# A minibinder against a Brachybacterium oxidoreductase

The starting design was a 64-residue helical minibinder that laid its third helix, and the loop before it, against an oxidoreductase from Brachybacterium.

Target sequence: MPSASAASRERTKQLFASFPTGVAVLAAQDAQGRWAMPMSTFTVGISLDPPLVSAAFTRSSRTWPHLRSAARIGVSLLGEDQHAVLRRLGGADRAARWEGLEPIVLEGSALVLPGAAAWMLTSLEAVHPAGDHELALLRVLDHGLHAAPRPMIYHRSGLYGRGADLEGPASGS

Starting design: MKTMEEELEEIIEELHEEEGISKEKLREILKENVDGVKEGKYDDDDRENMFMIAYVQVVEYKQQ

Predicted complex (target, then binder):
């Protein structure tokens, strides 16, 4: 019955939330406007050569078609102090979502966010069916790292900064 | 497929269980989201991110 199926979906969500991720913002602009997708379903290191990352989009996403058709997609790996980016990009007034964010426009109208722990300029390499999602492989064309990156961490349905190291200062790694 | 309203209600239920904040108070904290859903201002990519966006507002509330 629906209640058993709902319980199974709830347990699956809890399982997935037990795995910590960063938070990425994928963004580009086109003739119709600026498009951004914050997500935790983003993975680095799918390949080193070529350098590939992945992002998963629900098939019903209205932002994904705009990102999918963009010549380039910007990726910003959010820093621990960038909660306001998420709040703004999630605002009900879509025209106001970009106020105060001041994205940097890269080649091919890709958008990245200043202050992020890292940014990437990417192009779409491949798209694969993945159940109720599409899995996008993105080829990293250029990137930058913050000098002292401190990532935002998403875990157990919460947002965190980087905590203390597991061990104190290394005595001789 | 869930409507956006159904999705937001599930999010409120989950935050209630996890944070111990009443659903009535959560609807106040998340007023922009509640009103936006009623006014049809969100789409399916917002559905995917609604929990994370809502969570930020709960964190900000708890820090006041």

All structures and binding effects described here came from computation, not experiment.

At one end of the interface, the binder's acidic run from D43 to D46 met target S60, R62, T63, R94 and R97. Midway along helix 3, binder M52 rested among target V23, M39, Y154 and L159. Farther along, binder V56, Q57 and E60 faced the target helix bearing H83, L86 and R87.

Each variant was made from, and compared with, the best design so far, called the template. Edits were carried forward only when a variant became the template.

## The acidic run and the face of helix 3

D43Q+D45V removed two acidic side chains. Binder D43 had leaned on target R62 and formed a salt bridge with R94, while binder D45 had touched target M37 and hydrogen-bonded to T63. The pair was predicted to diminish binding. Q43 hydrogen-bonded to target R62 but lacked the salt bridge, and V45 only grazed target R97. Losing charge beside these arginines was a plausible cost, though neither edit was tested alone.

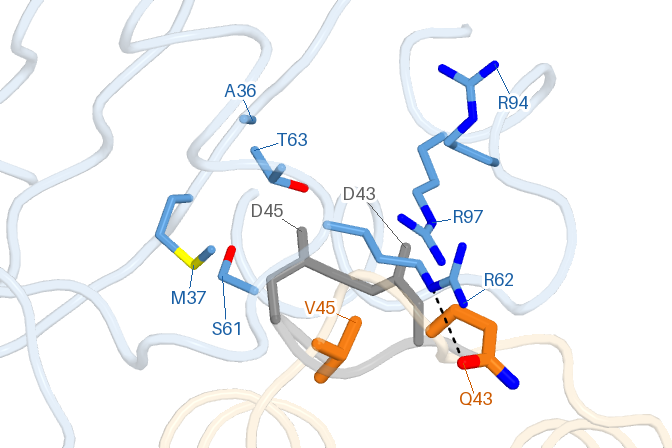
D43Q+D45V near target M37, R62, T63, R94 and R97, with old side chains gray, new ones orange and target residues blue. Only one of the repeated predictions is pictured each time, with dashes for its possible hydrogen bonds; a bond that most other predictions lack is treated as absent in the text.

E7D+Y55R changed binder E7, which had no lasting target contact, and Y55, which lay against target G158 and L159. Predicted binding stayed about the same. D7 brushed target K13, and R55 just reached target G158 and Y160. The aromatic ring appeared dispensable, although contacts rearranged elsewhere may have compensated.

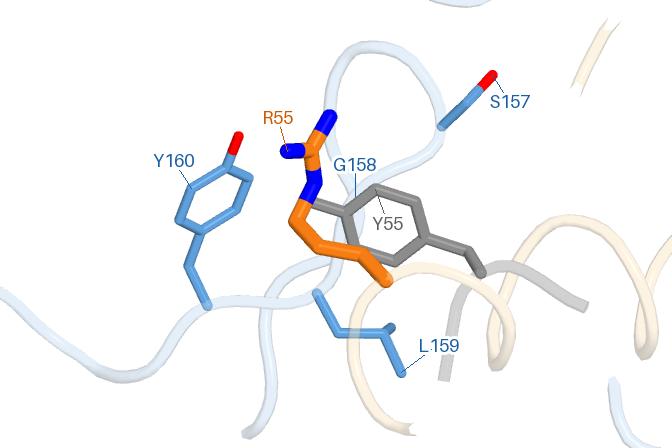
Y55R beside target S157, G158, L159 and Y160.

In E18L+D43W+V56M, binder E18 had skimmed target R156 and S157, D43 had engaged target R62 and R94, and V56 had rested on target H83 and L86. The variant was expected neither to help nor to hurt. The binder shifted, with W43 hydrogen-bonding to the target's G90 backbone and M56 extending to target M152 and Y154. These gains may have offset the lost salt bridge.

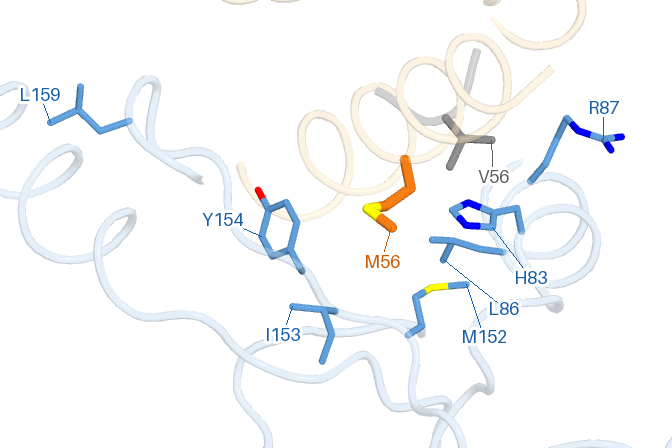
V56M among target H83, L86, M152 and Y154.

D46S replaced the aspartate that formed salt bridges with target R94 and R97. This was expected to hurt. S46 held no steady contact, probably because serine is too short and lacks the charge to engage those arginines. As a lone edit, it pointed directly to the value of this acid.

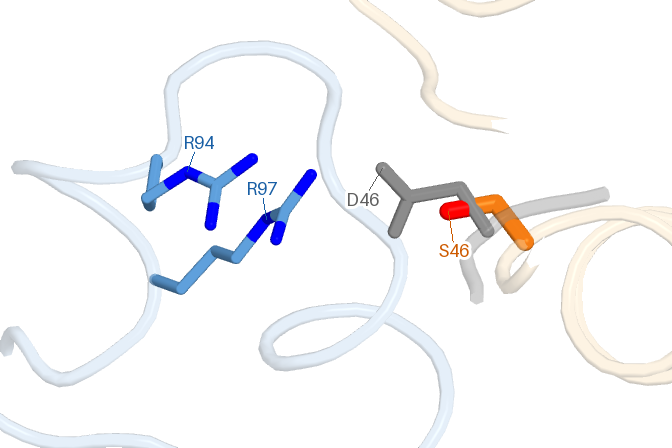
D46S with target R94 and R97.

D45K+E60D reversed the charge of binder D45, next to target M37 and T63, and shortened binder E60, the salt-bridge partner of target R87. The combination was predicted to diminish binding. Yet K45 made extensive contacts, including hydrogen bonds to target T41 and the A56 backbone, and D60 kept the salt bridge. The contacts did not readily explain the result, though giving up aspartate's bond to target T63 may have mattered.

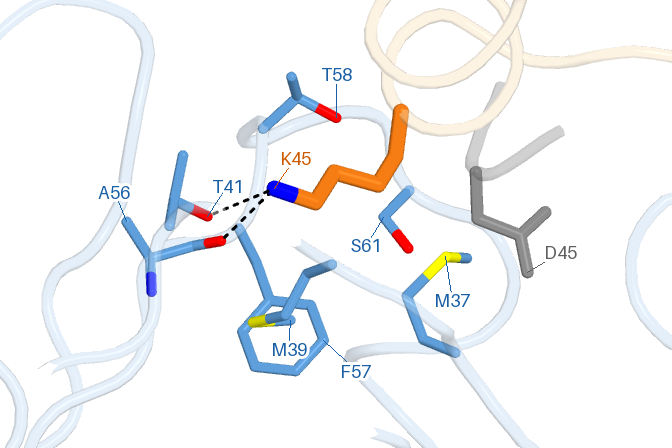
D45K among target M37, T41, A56 and T58.

Y42V+N49E+F51H altered binder Y42, which hydrogen-bonded to the target backbone at G90 and A92, N49, which did so at target P38, and F51, which touched target S157. Together the edits were expected to hurt. The binder could not be placed reliably, so no new contacts could be read and no single edit blamed.

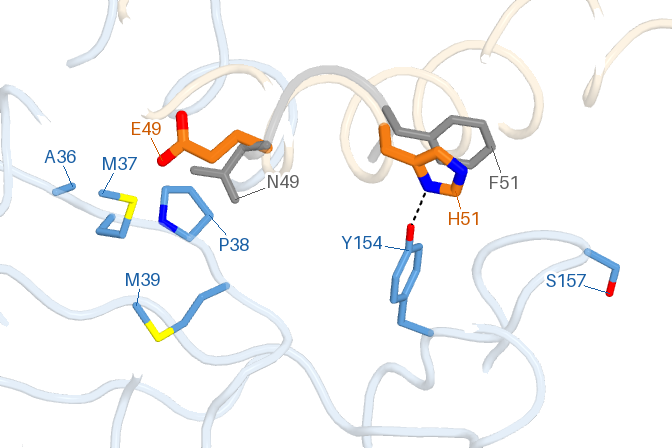
N49E+F51H with target P38, M39, Y154 and S157.

## The target's strands and the helix bearing R87

E48K reversed the charge of a binder residue that had simply rested against target T58. It was predicted to boost binding greatly, and the variant became the template. K48 hydrogen-bonded to target T41, H133 and the backbone of A56. Lysine's long, flexible chain probably delivered a hydrogen-bond donor to acceptors that glutamate could not satisfy. Binder K45 had reached part of the same site, but here D45 was retained.

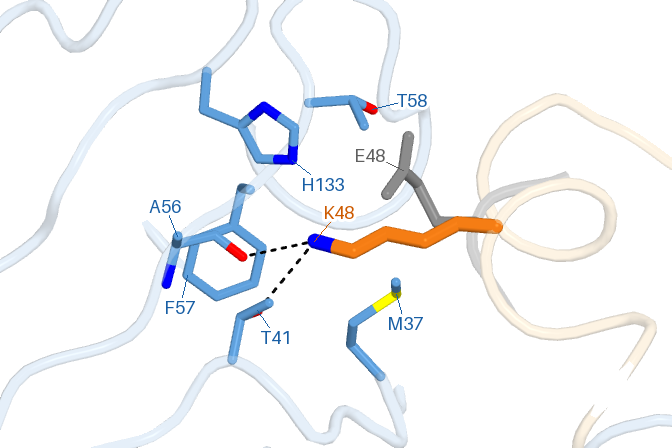
E48K among target T41, A56, T58 and H133.

E60Q+Q63L changed binder E60, which lay on target H83 and R87 and paired with the arginine's charge, and Q63, which grazed target H83. Expected binding was essentially unchanged. Q60 still leaned on target R87, while L63 found no steady partner, suggesting that the salt bridge contributed little.

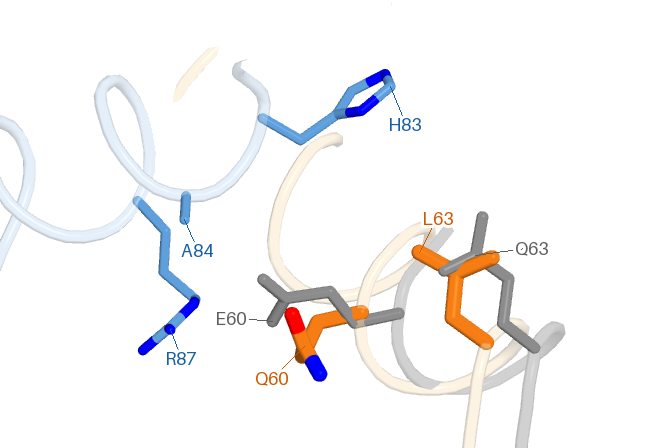
E60Q+Q63L near target H83, A84 and R87.

R47Y replaced a binder arginine with no persistent target contact. The edit was predicted to diminish binding. Y47 only brushed target K13, and the backbone of binder K41 lost its hydrogen bond to target R94. An indirect disturbance of the binder's loop was possible, but direct contacts offered little explanation.

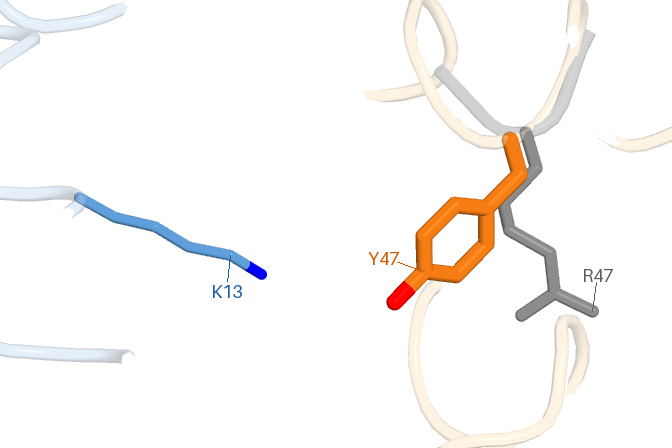
R47Y with target K13.

K48Y put an aromatic ring in place of the lysine bonded to target T41, H133 and A56. This was expected to hurt. Y48 lay against target M37 and T58 and kept a hydrogen bond to T41, but not to H133 or A56. Added packing apparently could not replace the ammonium group's interactions.

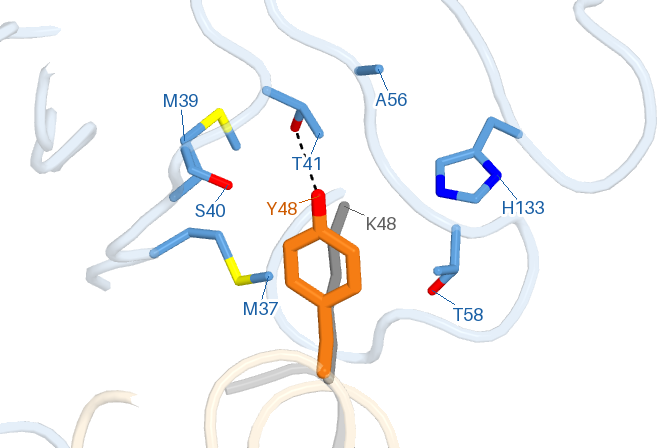
K48Y among target M37, T41, A56, T58 and H133.

In Y55S+Q57A+E60L, binder Y55 had covered target G158 and L159, Q57 had touched target R87, and E60 had engaged target H83 and R87. The prediction showed no real change in binding. S55 kept only faint contact and A57 no steady one, while L60 settled against target H83 and R87. Nonpolar contact seemed a workable substitute for the salt bridge, though opposing effects could have cancelled.

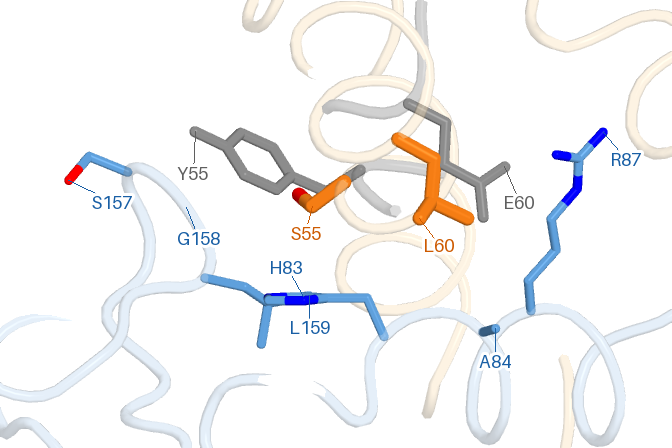
Y55S+E60L with target H83, R87, G158 and L159.

Y55M+Q57N again changed the binder tyrosine over target G158 and L159 and the glutamine against target R87. The pair was predicted to boost binding and entered the template. M55 kept the tyrosine's partners, N57 lightly touched target R87, and binder Y42 regained a hydrogen bond to the target's G90 backbone. Flexible methionine may have fitted the strand surface better, but the edits' contributions could not be separated.

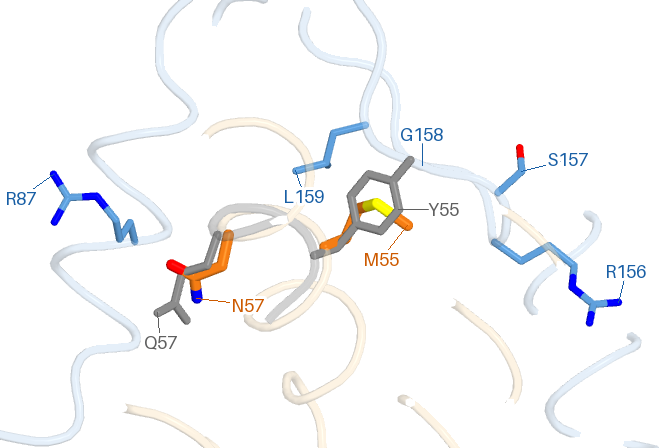
Y55M+Q57N with target R87, G158 and L159.

## The target's loops and the length of helix 3

D45T+M55H changed binder D45, by then hydrogen-bonded to target S61, T63 and the backbone of R62 and T63, along with binder M55 on target G158 and L159. It was expected to hurt badly. T45 traded that network for a bond to target T58, and H55 lost target L159. The lost network was a likely cause, since a carboxylate suits a loop offering hydroxyl and backbone donors, but H55 may have shared the blame.

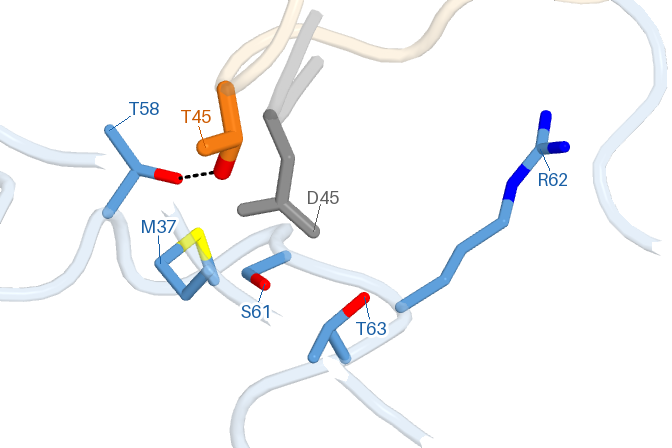
D45T among target M37, T58, S61, R62 and T63.

E32L+Y42F removed polar groups from binder E32 and Y42, which hydrogen-bonded to the target backbone at A92 and G90, respectively. Predicted binding held level. L32 scarcely reached target A92, while F42 lay along target G91 and A92. Those hydrogen bonds seemed to add little, perhaps because water could satisfy the same groups.

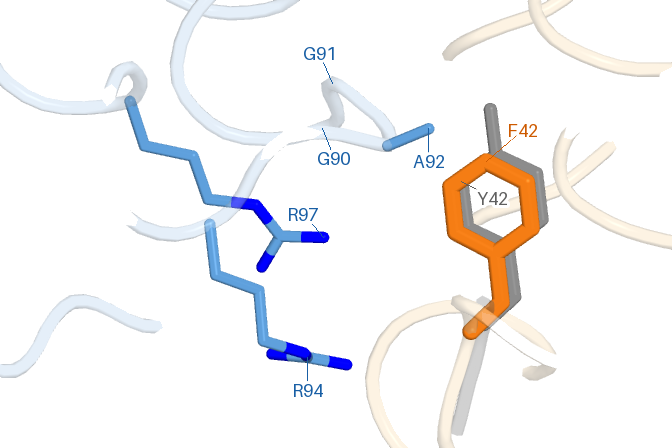
Y42F beside target G90, G91 and A92.

F51P introduced proline where the binder's phenylalanine had only skimmed target Y154. It was expected to make little difference. P51 made slight contact with target Y154 and S157. Proline often strains a helix, but no net penalty emerged, and the phenyl ring had apparently been doing little.

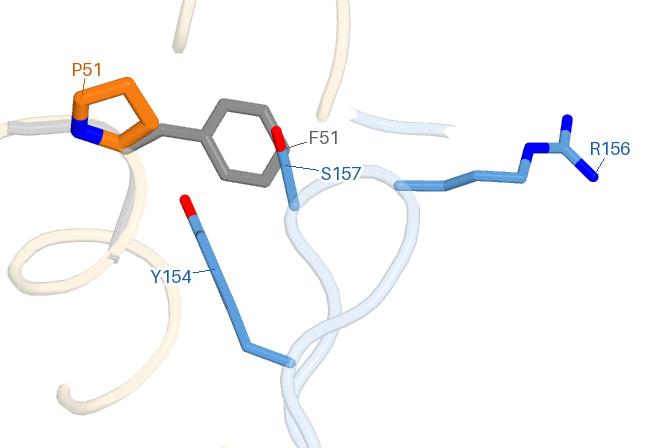
F51P near target Y154, R156 and S157.

K48M gave the binder an uncharged chain of similar length where lysine had bonded to target T41, H133 and A56. The edit was predicted to diminish binding. M48 merely rested on target T58. As with tyrosine and glutamate here, the result suggested that lysine's charged, hydrogen-bonding tip mattered more than bulk.

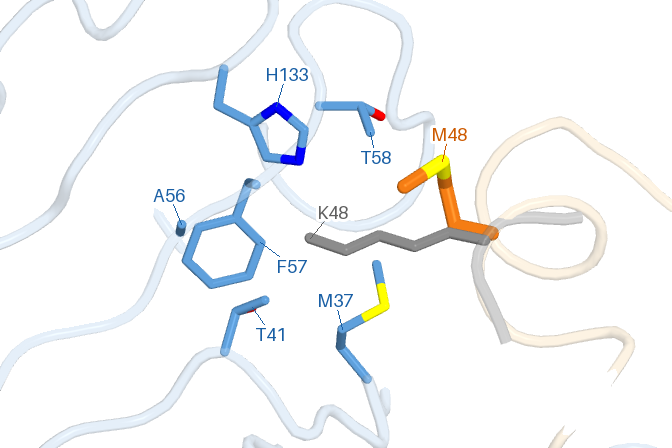
K48M among target T41, A56, T58 and H133.

In F51H+V56A+E60L, binder F51 had grazed target Y154, V56 had contacted target H83, L86, R87 and L159, and E60 had engaged target H83 and R87. The set was expected to help and became the template. H51 hydrogen-bonded to target Y154 and the S157 backbone, A56 stayed against target H83 and L86, and L60 spread over target H83, A84 and R87. Histidine's polar ring and leucine's packing were plausible contributors, but neither was isolated, and each had appeared in an earlier variant that brought no gain.

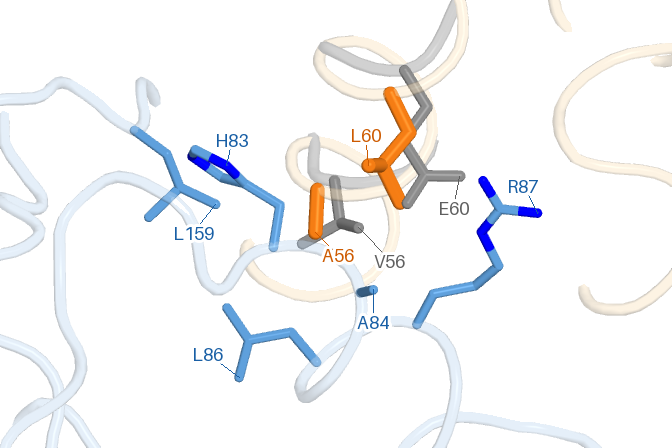
V56A+E60L against target H83, A84, L86 and R87.

K41V+N57W changed binder K41, which touched target A92 and bonded through its backbone to target R94, and binder N57, then resting on target R87. The pair was predicted to diminish binding. The V41 backbone bonded to target R62 instead, and W57 gained no new partner. Binder D45 lost its bonds to the target's R62 and T63 backbone, so a displaced acidic run may have been responsible.

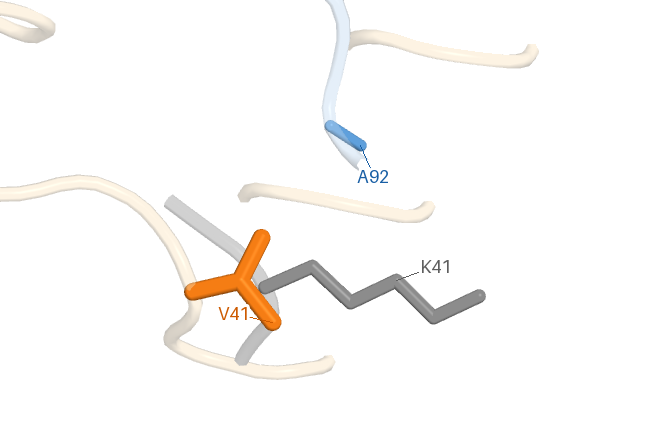
K41V beside target A92.

## The whole interface

The best design carried E48K+F51H+Y55M+V56A+Q57N+E60L. It was predicted to bind far better than the start, with a confidently modelled interface.

Best design: MKTMEEELEEIIEELHEEEGISKEKLREILKENVDGVKEGKYDDDDRKNMHMIAMANVVLYKQQ

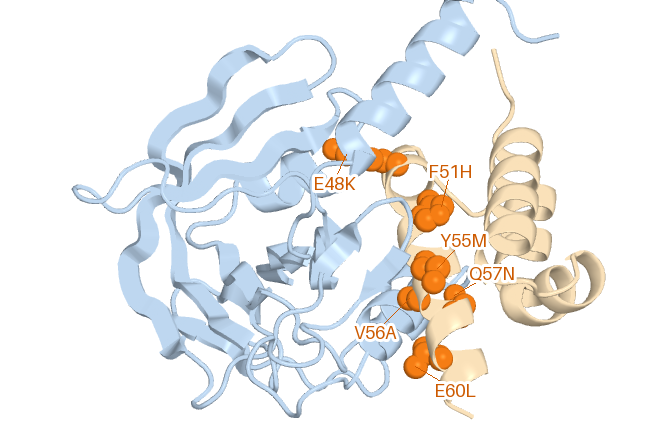
The whole final complex, with the target pale blue, the binder pale orange and side chains that differ from the start as orange spheres.

The predictions most clearly favored lysine at binder position 48, donating hydrogen bonds to target T41, H133 and A56; glutamate, tyrosine and methionine all fared worse. They also favored aspartate at binder 46 to meet target R94 and R97, and probably at 45 to grip the target's S61 to T63 stretch. Every variant that replaced D45 fared worse, although each carried another edit.

Along the rest of helix 3, the favored combination had a hydrogen-bonding histidine at 51, methionine at 55 over target G158 and L159, and alanine, asparagine and leucine at 56, 57 and 60 against the target helix bearing R87. These preferences were less certain, because the edits came in groups and several positions tolerated alternatives. Binder M52 and I53 supplied central nonpolar contacts but were never varied.

The predictions did not appear to require a salt bridge from binder 60 or side-chain hydrogen bonds from 32 and 42. They argued against stripping charge from binder 45, 46 or 48, and against assuming that a larger side chain would help or that a residue without target contacts, such as binder R47, was free to change.